The binder covers a mostly helical surface of the YgiT-type zinc finger protein from Desulfobacterales, where aromatic and methionine side chains lie among polar and charged ones. The target sequence may represent just one domain of that protein.

Target sequence: MNCIFCQSEINDDDILKDGIDARVAGEKTFPLEYNCPECIHVWVTESCAGRFPLDPFFQDPERRITLSRCIRKLCEQNHDNRLQGPLSLQKLSYLWMKK

The starting design is an 89-residue minibinder that meets this surface mainly with its third and fourth helices.

Starting sequence: SVEELAELLERLAEALIAFTEERLKETGDPRLRDAIERARSIKAGIRGASATTLANMFTAFVQIYQLARGNAKPSKRVQELFDKVFNAL

The two are predicted to dock like this:
Amino acid sequence: MNCIFCQSEINDDDILKDGIDARVAGEKTFPLEYNCPECIHVWVTESCAGRFPLDPFFQDPERRITLSRCIRKLCEQNHDNRLQGPLSLQKLSYLWMKK
Amino acid sequence: SVEELAELLERLAEALIAFTEERLKETGDPRLRDAIERARSIKAGIRGASATTLANMFTAFVQIYQLARGNAKPSKRVQELFDKVFNAL
């Protein structure tokens, strides 16, 4: 699969948390948590995984790449290079605004 | 609380509309007229809205601010209110 932000190839071994939504039985969503070569660590809420791909503002690849850079920076601020919790769509919007 | 979030979001909306009106005067960009009308429409719906609806309004306000700001100097007042609303989400 490809990273929802930078489009880097994500191997199955990099997927840390699958995005299967039980309310939509048998339908896979984007992975909720995975390692990414550009973003370092991606972790999103269930709601964000379902809504971000359809968000008209973030369908722009340039905006998605900008978010990728923001996420990497967040990871690098932590000693373990990991996000401390899942990112919501509101958090992504806030990161975009503060870029 | 939802009530606190709504109050902060109303303050953000007012500051954002004022900023966007000034940017419209400075640039003449007709897209900012539409942005002001959208911001006013969203503001009218804040009172009584659910927490989920308020969070979506926050995202919409970010988009309006980025359009209005463009390459201009950030508004300290608007960004402080974005920070306050975000911390209340």

All structures and binding effects here are computed, and only experiments could confirm them. Each trial makes one change to the best design so far and is judged against it.

## Trial 1: Ala49 to Ser

Changing binder Ala49 to Ser is predicted to be tolerated. Neither side chain makes lasting contact with the target from this loop position, so the added hydroxyl seems to matter little. The design keeps Ala49.

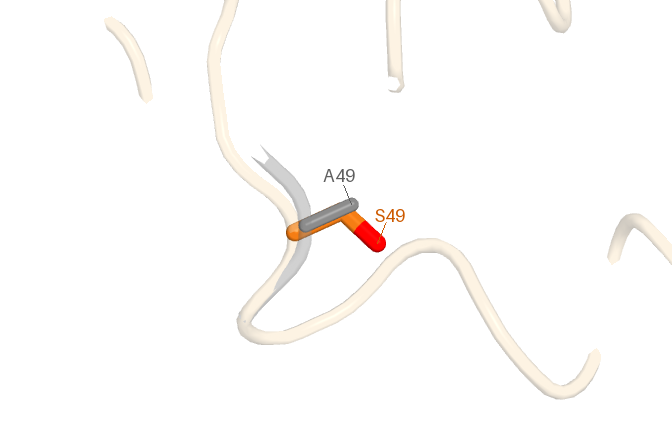
Ala49 to Ser, with no target residue near enough to draw; close-ups show the old side chain in gray, the new one in orange and target residues in blue. These views use one predicted model apiece and draw its polar contacts as dashes; the text goes by what most predictions agree on, which may be fewer bonds.

## Trial 2: Phe82 to Tyr

Phe82 to Tyr, in the binder's fourth helix, is predicted to be damaging. The phenylalanine rests against target Met97, a good nonpolar partner for an aromatic ring. Tyrosine adds a hydroxyl that may lack room or a hydrogen-bond partner, although the variant's placement is too uncertain to tell. Phe82 stays.

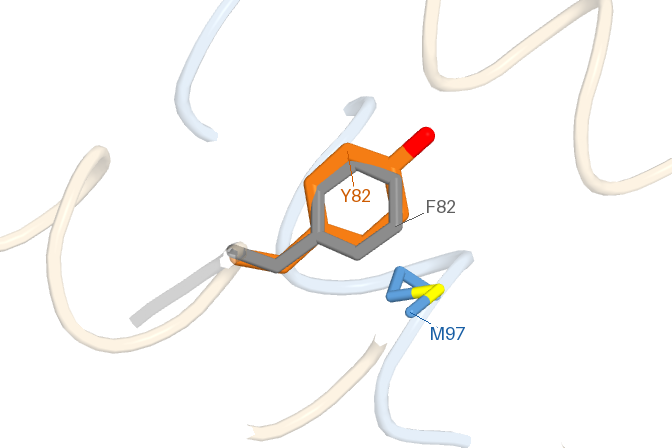
Phe82 to Tyr, shown with target Met97.

## Trial 3: Phe86 to Lys

Replacing binder Phe86 with Lys is predicted to be damaging. From the fourth helix, the ring lies against target Lys91 and Tyr94, whereas the variant finds no reliable binding position. Lysine gives up a broad nonpolar face and could bring positive charge near target Lys91. The change is dropped.

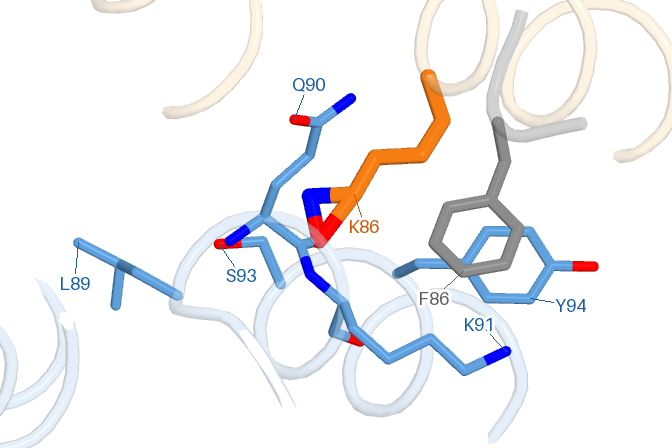
Phe86 to Lys, shown with target Leu89, Gln90, Lys91, Ser93 and Tyr94.

## Trial 4: Asp34 to Glu

Asp34 to Glu, in the binder's second helix, is predicted to be advantageous. Neither residue touches the target consistently, so contacts do not explain the gain. Glutamate generally suits helices better than aspartate and may steady the binder's fold. Glu34 is carried forward.

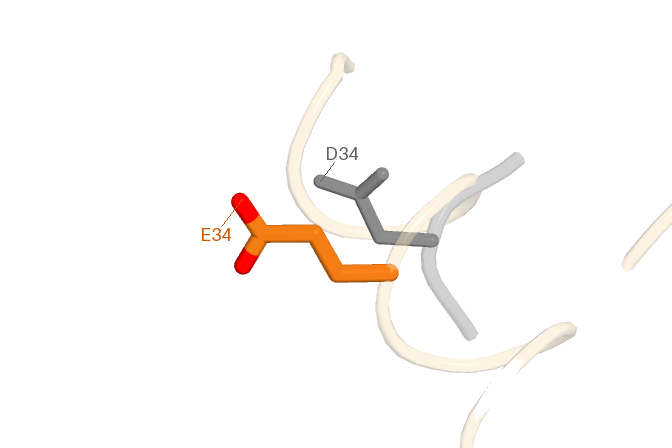
Asp34 to Glu, with no target residue close enough to appear.

## Trial 5: Arg69 to Tyr

Changing Arg69 to Tyr in the binder's third helix is predicted to be severely damaging. The arginine sits near target Lys99, so removing its positive charge might seem helpful, yet the variant cannot be placed with confidence. A rigid ring may fit poorly where a flexible side chain can bend toward water. Arg69 remains.

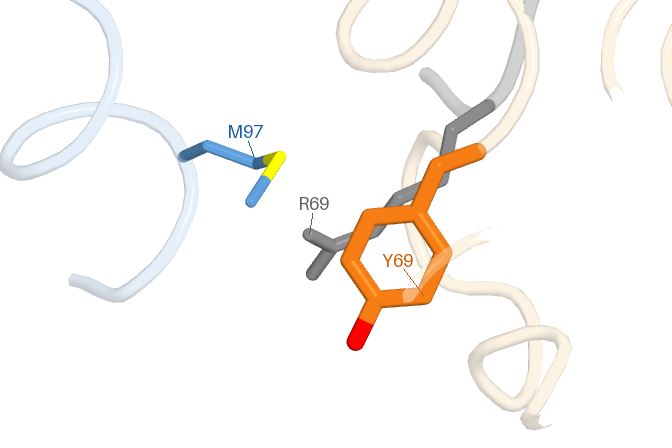
Arg69 to Tyr, shown with target Met97.

## Trial 6: Phe86 to Val

Valine in place of binder Phe86 is predicted to be highly damaging. The ring's contacts with target Lys91 and Tyr94 give way to an uncertain complex. Valine is nonpolar but short, and its branching suits helices poorly. Together with the lysine result, this suggests that the site needs a large, flat hydrophobic group, and Phe86 is kept.

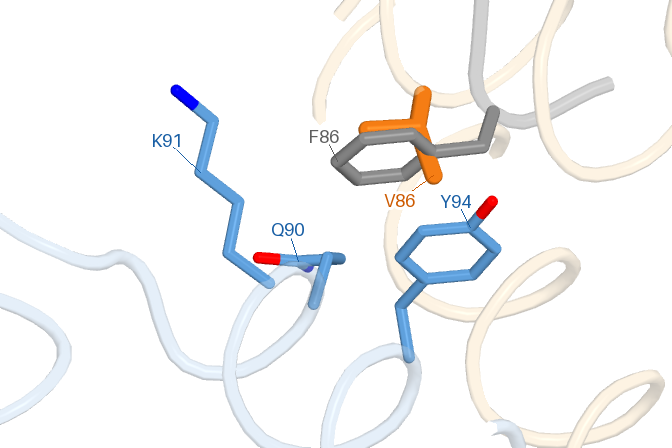
Phe86 to Val, shown with target Gln90, Lys91 and Tyr94.

## Trial 7: Phe58 to Tyr

Binder Phe58 to Tyr is predicted to be strongly damaging. This third-helix ring nestles against target Gln90 and Tyr94, and no dependable arrangement emerges once it carries a hydroxyl. As at binder position 82, a snug site may have no room for the extra polar group. The design retains Phe58.

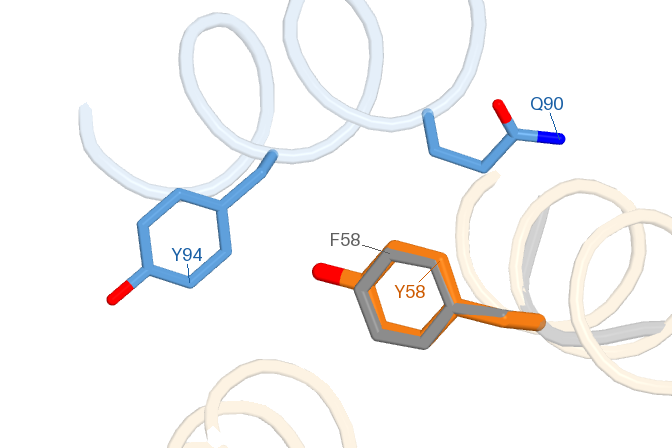
Phe58 to Tyr beside target Gln90 and Tyr94, with the variant overlaid on the earlier design's pose.

## Trial 8: Leu89 to Phe

At the binder's last residue, Leu89 to Phe is predicted to be damaging. The leucine leans on target Gln90 from a loop, while the variant's position on the target is unresolved. A larger, stiffer side chain may crowd this contact even though it is also hydrophobic. Leucine stays.

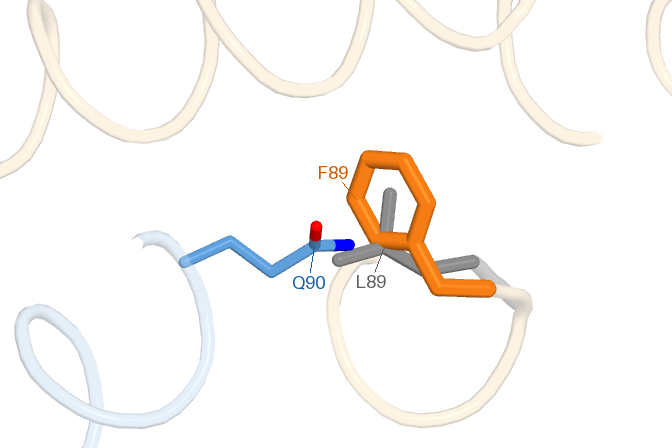
Binder Leu89 to Phe, shown with target Gln90.

## Trial 9: Tyr65 to Arg

Tyr65 to Arg, in the binder's third helix, is predicted to be very damaging. Tyrosine covers target Met97, but the arginine variant yields no trustworthy complex. Losing the aromatic face probably weakens the packing, and positive charge may be unwelcome near target Lys98. The change is discarded.

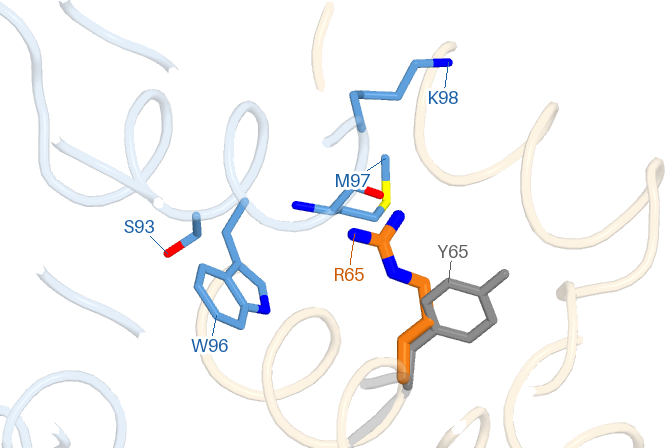
Tyr65 to Arg with target Ser93, Trp96, Met97 and Lys98, the variant superimposed on the earlier design's pose.

## Trial 10: Gln63 to Asn

Shortening binder Gln63 to Asn is predicted to be tolerated. From the third helix, glutamine hydrogen-bonds to target Asp55 and touches target Phe57, while asparagine holds neither contact.

Other contacts rearrange. Binder Val62 trades target Ser93 for Tyr94, binder Gln66 trades target Phe57 for Met97, and binder Phe82 gains target Tyr94. Binder Asn56 loses its hydrogen bond to target Arg51. These gains and losses may roughly cancel, and Gln63 is retained.

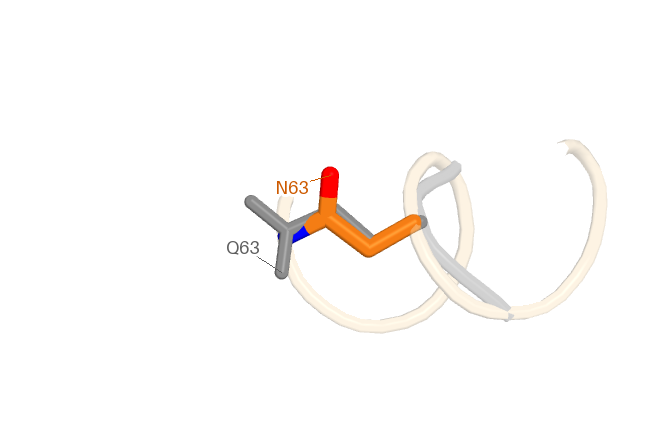
Gln63 to Asn, with the old binder overlaid on the new pose and no target residue near enough to draw.

## Trial 11: Gln66 to Ser

Gln66 to Ser, in the binder's third helix, is predicted to be strongly advantageous. Both side chains touch target Phe57 and Trp96, so no new partner accounts for the gain. A compact polar residue may fit beside these rings more comfortably than a long, flexible amide. Ser66 joins Glu34 in the best design so far.

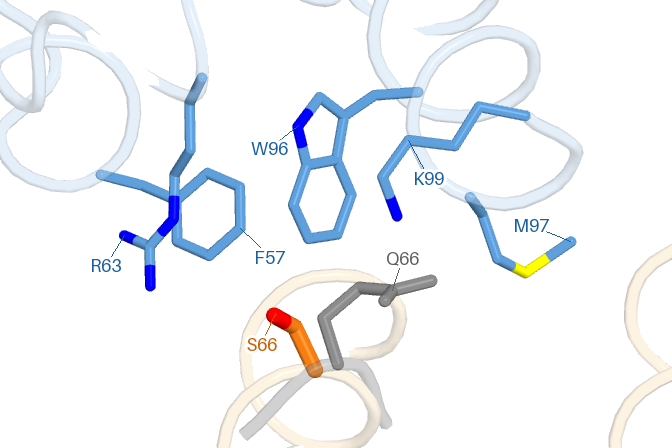
Gln66 to Ser, shown with target Phe57, Arg63, Trp96, Met97 and Lys99.

## Trial 12: Asn56 to Leu

Replacing binder Asn56 with Leu is predicted to be damaging. The asparagine, in the third helix, hydrogen-bonds to target Arg51. Leucine is similar in size and still touches the arginine, but its side chain cannot accept a hydrogen bond, which probably explains the cost. Asn56 is kept.

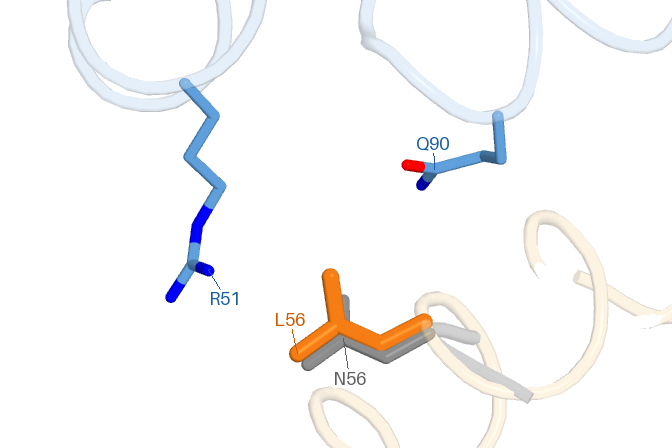
Asn56 to Leu, shown with target Arg51 and Gln90.

## Trial 13: Ala55 to Glu

Binder Ala55 to Glu is predicted to be severely damaging. This third-helix alanine sits against target Gln90 and forms a backbone hydrogen bond with it. Glutamate keeps the touch but loses the bond, and the binder shifts.

Binder Val62 and Phe82 gain contact with target Tyr94, and binder Phe86 with target Leu74. However, binder Asn56 and Gln63 lose their hydrogen bonds to target Arg51 and Asp55, and Val62 leaves target Ser93. A small side chain seems necessary for the close approach here, so Ala55 stays.

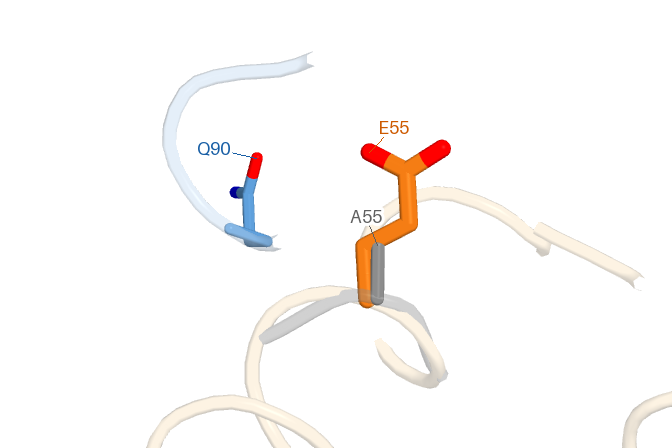
Ala55 to Glu beside target Gln90, with the old binder superimposed on the new pose.

## Trial 14: Leu12 to Asn

In the binder's first helix, Leu12 to Asn is predicted to be advantageous. Neither residue has a lasting target contact, but binder Gln63 gains a hydrogen bond to target Ser93. The change may subtly adjust how the binder's helices sit, though the contacts do not show how. Asn12 is carried forward.

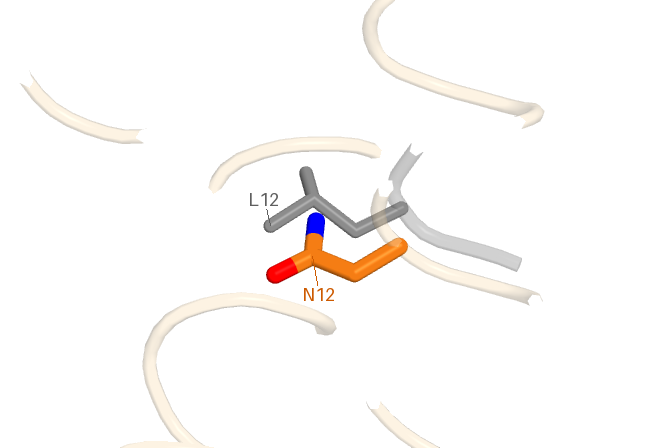
Leu12 to Asn, with no target residue close enough to be shown.

## Trial 15: Ser66 to Ala

Changing binder Ser66 to Ala is predicted to be damaging. Both residues touch target Phe57, so the contacts leave the difference unexplained. Since serine fares better than both glutamine and alanine, small size alone seems insufficient, and the hydroxyl may contribute. Ser66 remains.

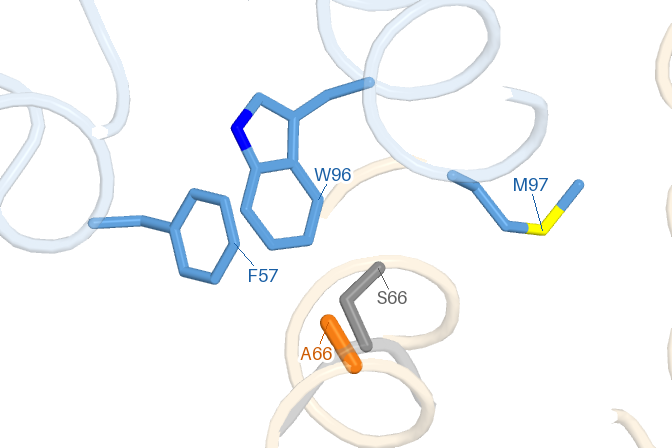
Ser66 to Ala, shown with target Phe57, Trp96 and Met97.

## Trial 16: Tyr65 to His

Histidine in place of binder Tyr65 is predicted to be highly damaging. Tyrosine lies against target Met97, which the smaller, more polar histidine only grazes. Along with the arginine result, this points to a need for a broad aromatic surface. Tyr65 is kept.

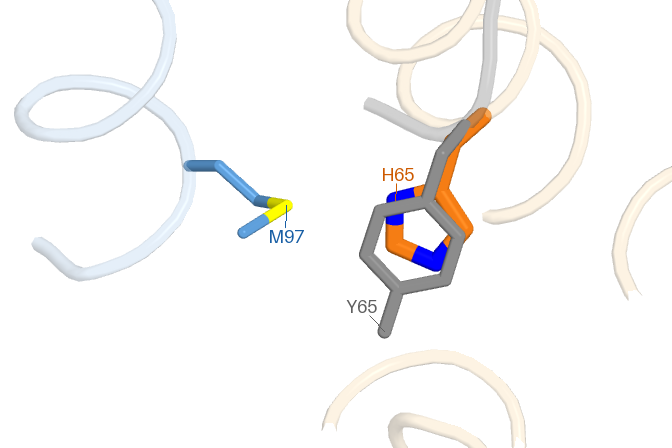
Tyr65 to His, shown with target Met97.

## What this target wants from a binder

The best design overall comes from trial 14 and combines Leu12 to Asn, Asp34 to Glu and Gln66 to Ser. It is predicted to be far better than the start, with a confidently modelled interface.

Final sequence: SVEELAELLERNAEALIAFTEERLKETGDPRLREAIERARSIKAGIRGASATTLANMFTAFVQIYSLARGNAKPSKRVQELFDKVFNAL

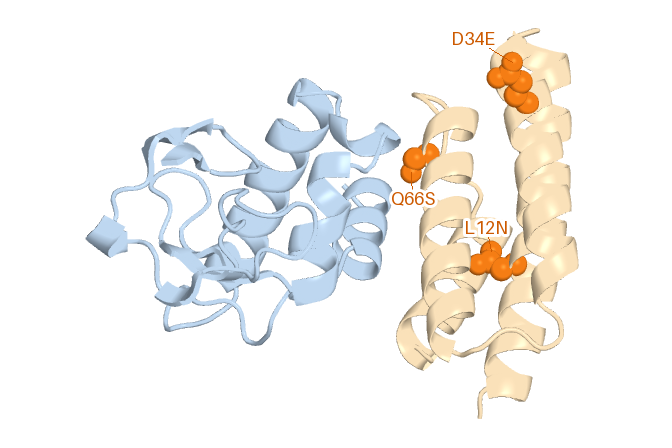
The final complex, with the target in pale blue, the binder in pale orange and side chains that differ from the start as orange spheres.

The predictions favor an aromatic core on the binder: Tyr65 and Phe82 against target Met97, Phe86 against target Lys91 and Tyr94, and Phe58 against target Gln90. Around it they favor a small Ala55 and an aliphatic Leu89 beside target Gln90, a hydrogen-bonding Asn56 facing target Arg51, and a compact, polar Ser66 next to target Phe57.

Binder Gln63 hydrogen-bonds to target Asp55 and Ser93, although asparagine is tolerated in an earlier design. Binder Asp83 hydrogen-bonds to target Tyr94 and forms a salt bridge with target Lys98, while binder Val62 touches target Ser93 and Met97; neither position is varied. Away from the interface, binder Glu34 and Asn12 are favored for less certain reasons.

The predictions argue against adding hydroxyls to the binder's interface phenylalanines, replacing its core rings with smaller or charged groups, enlarging position 55, making position 56 nonpolar, or putting rings at positions 69 and 89.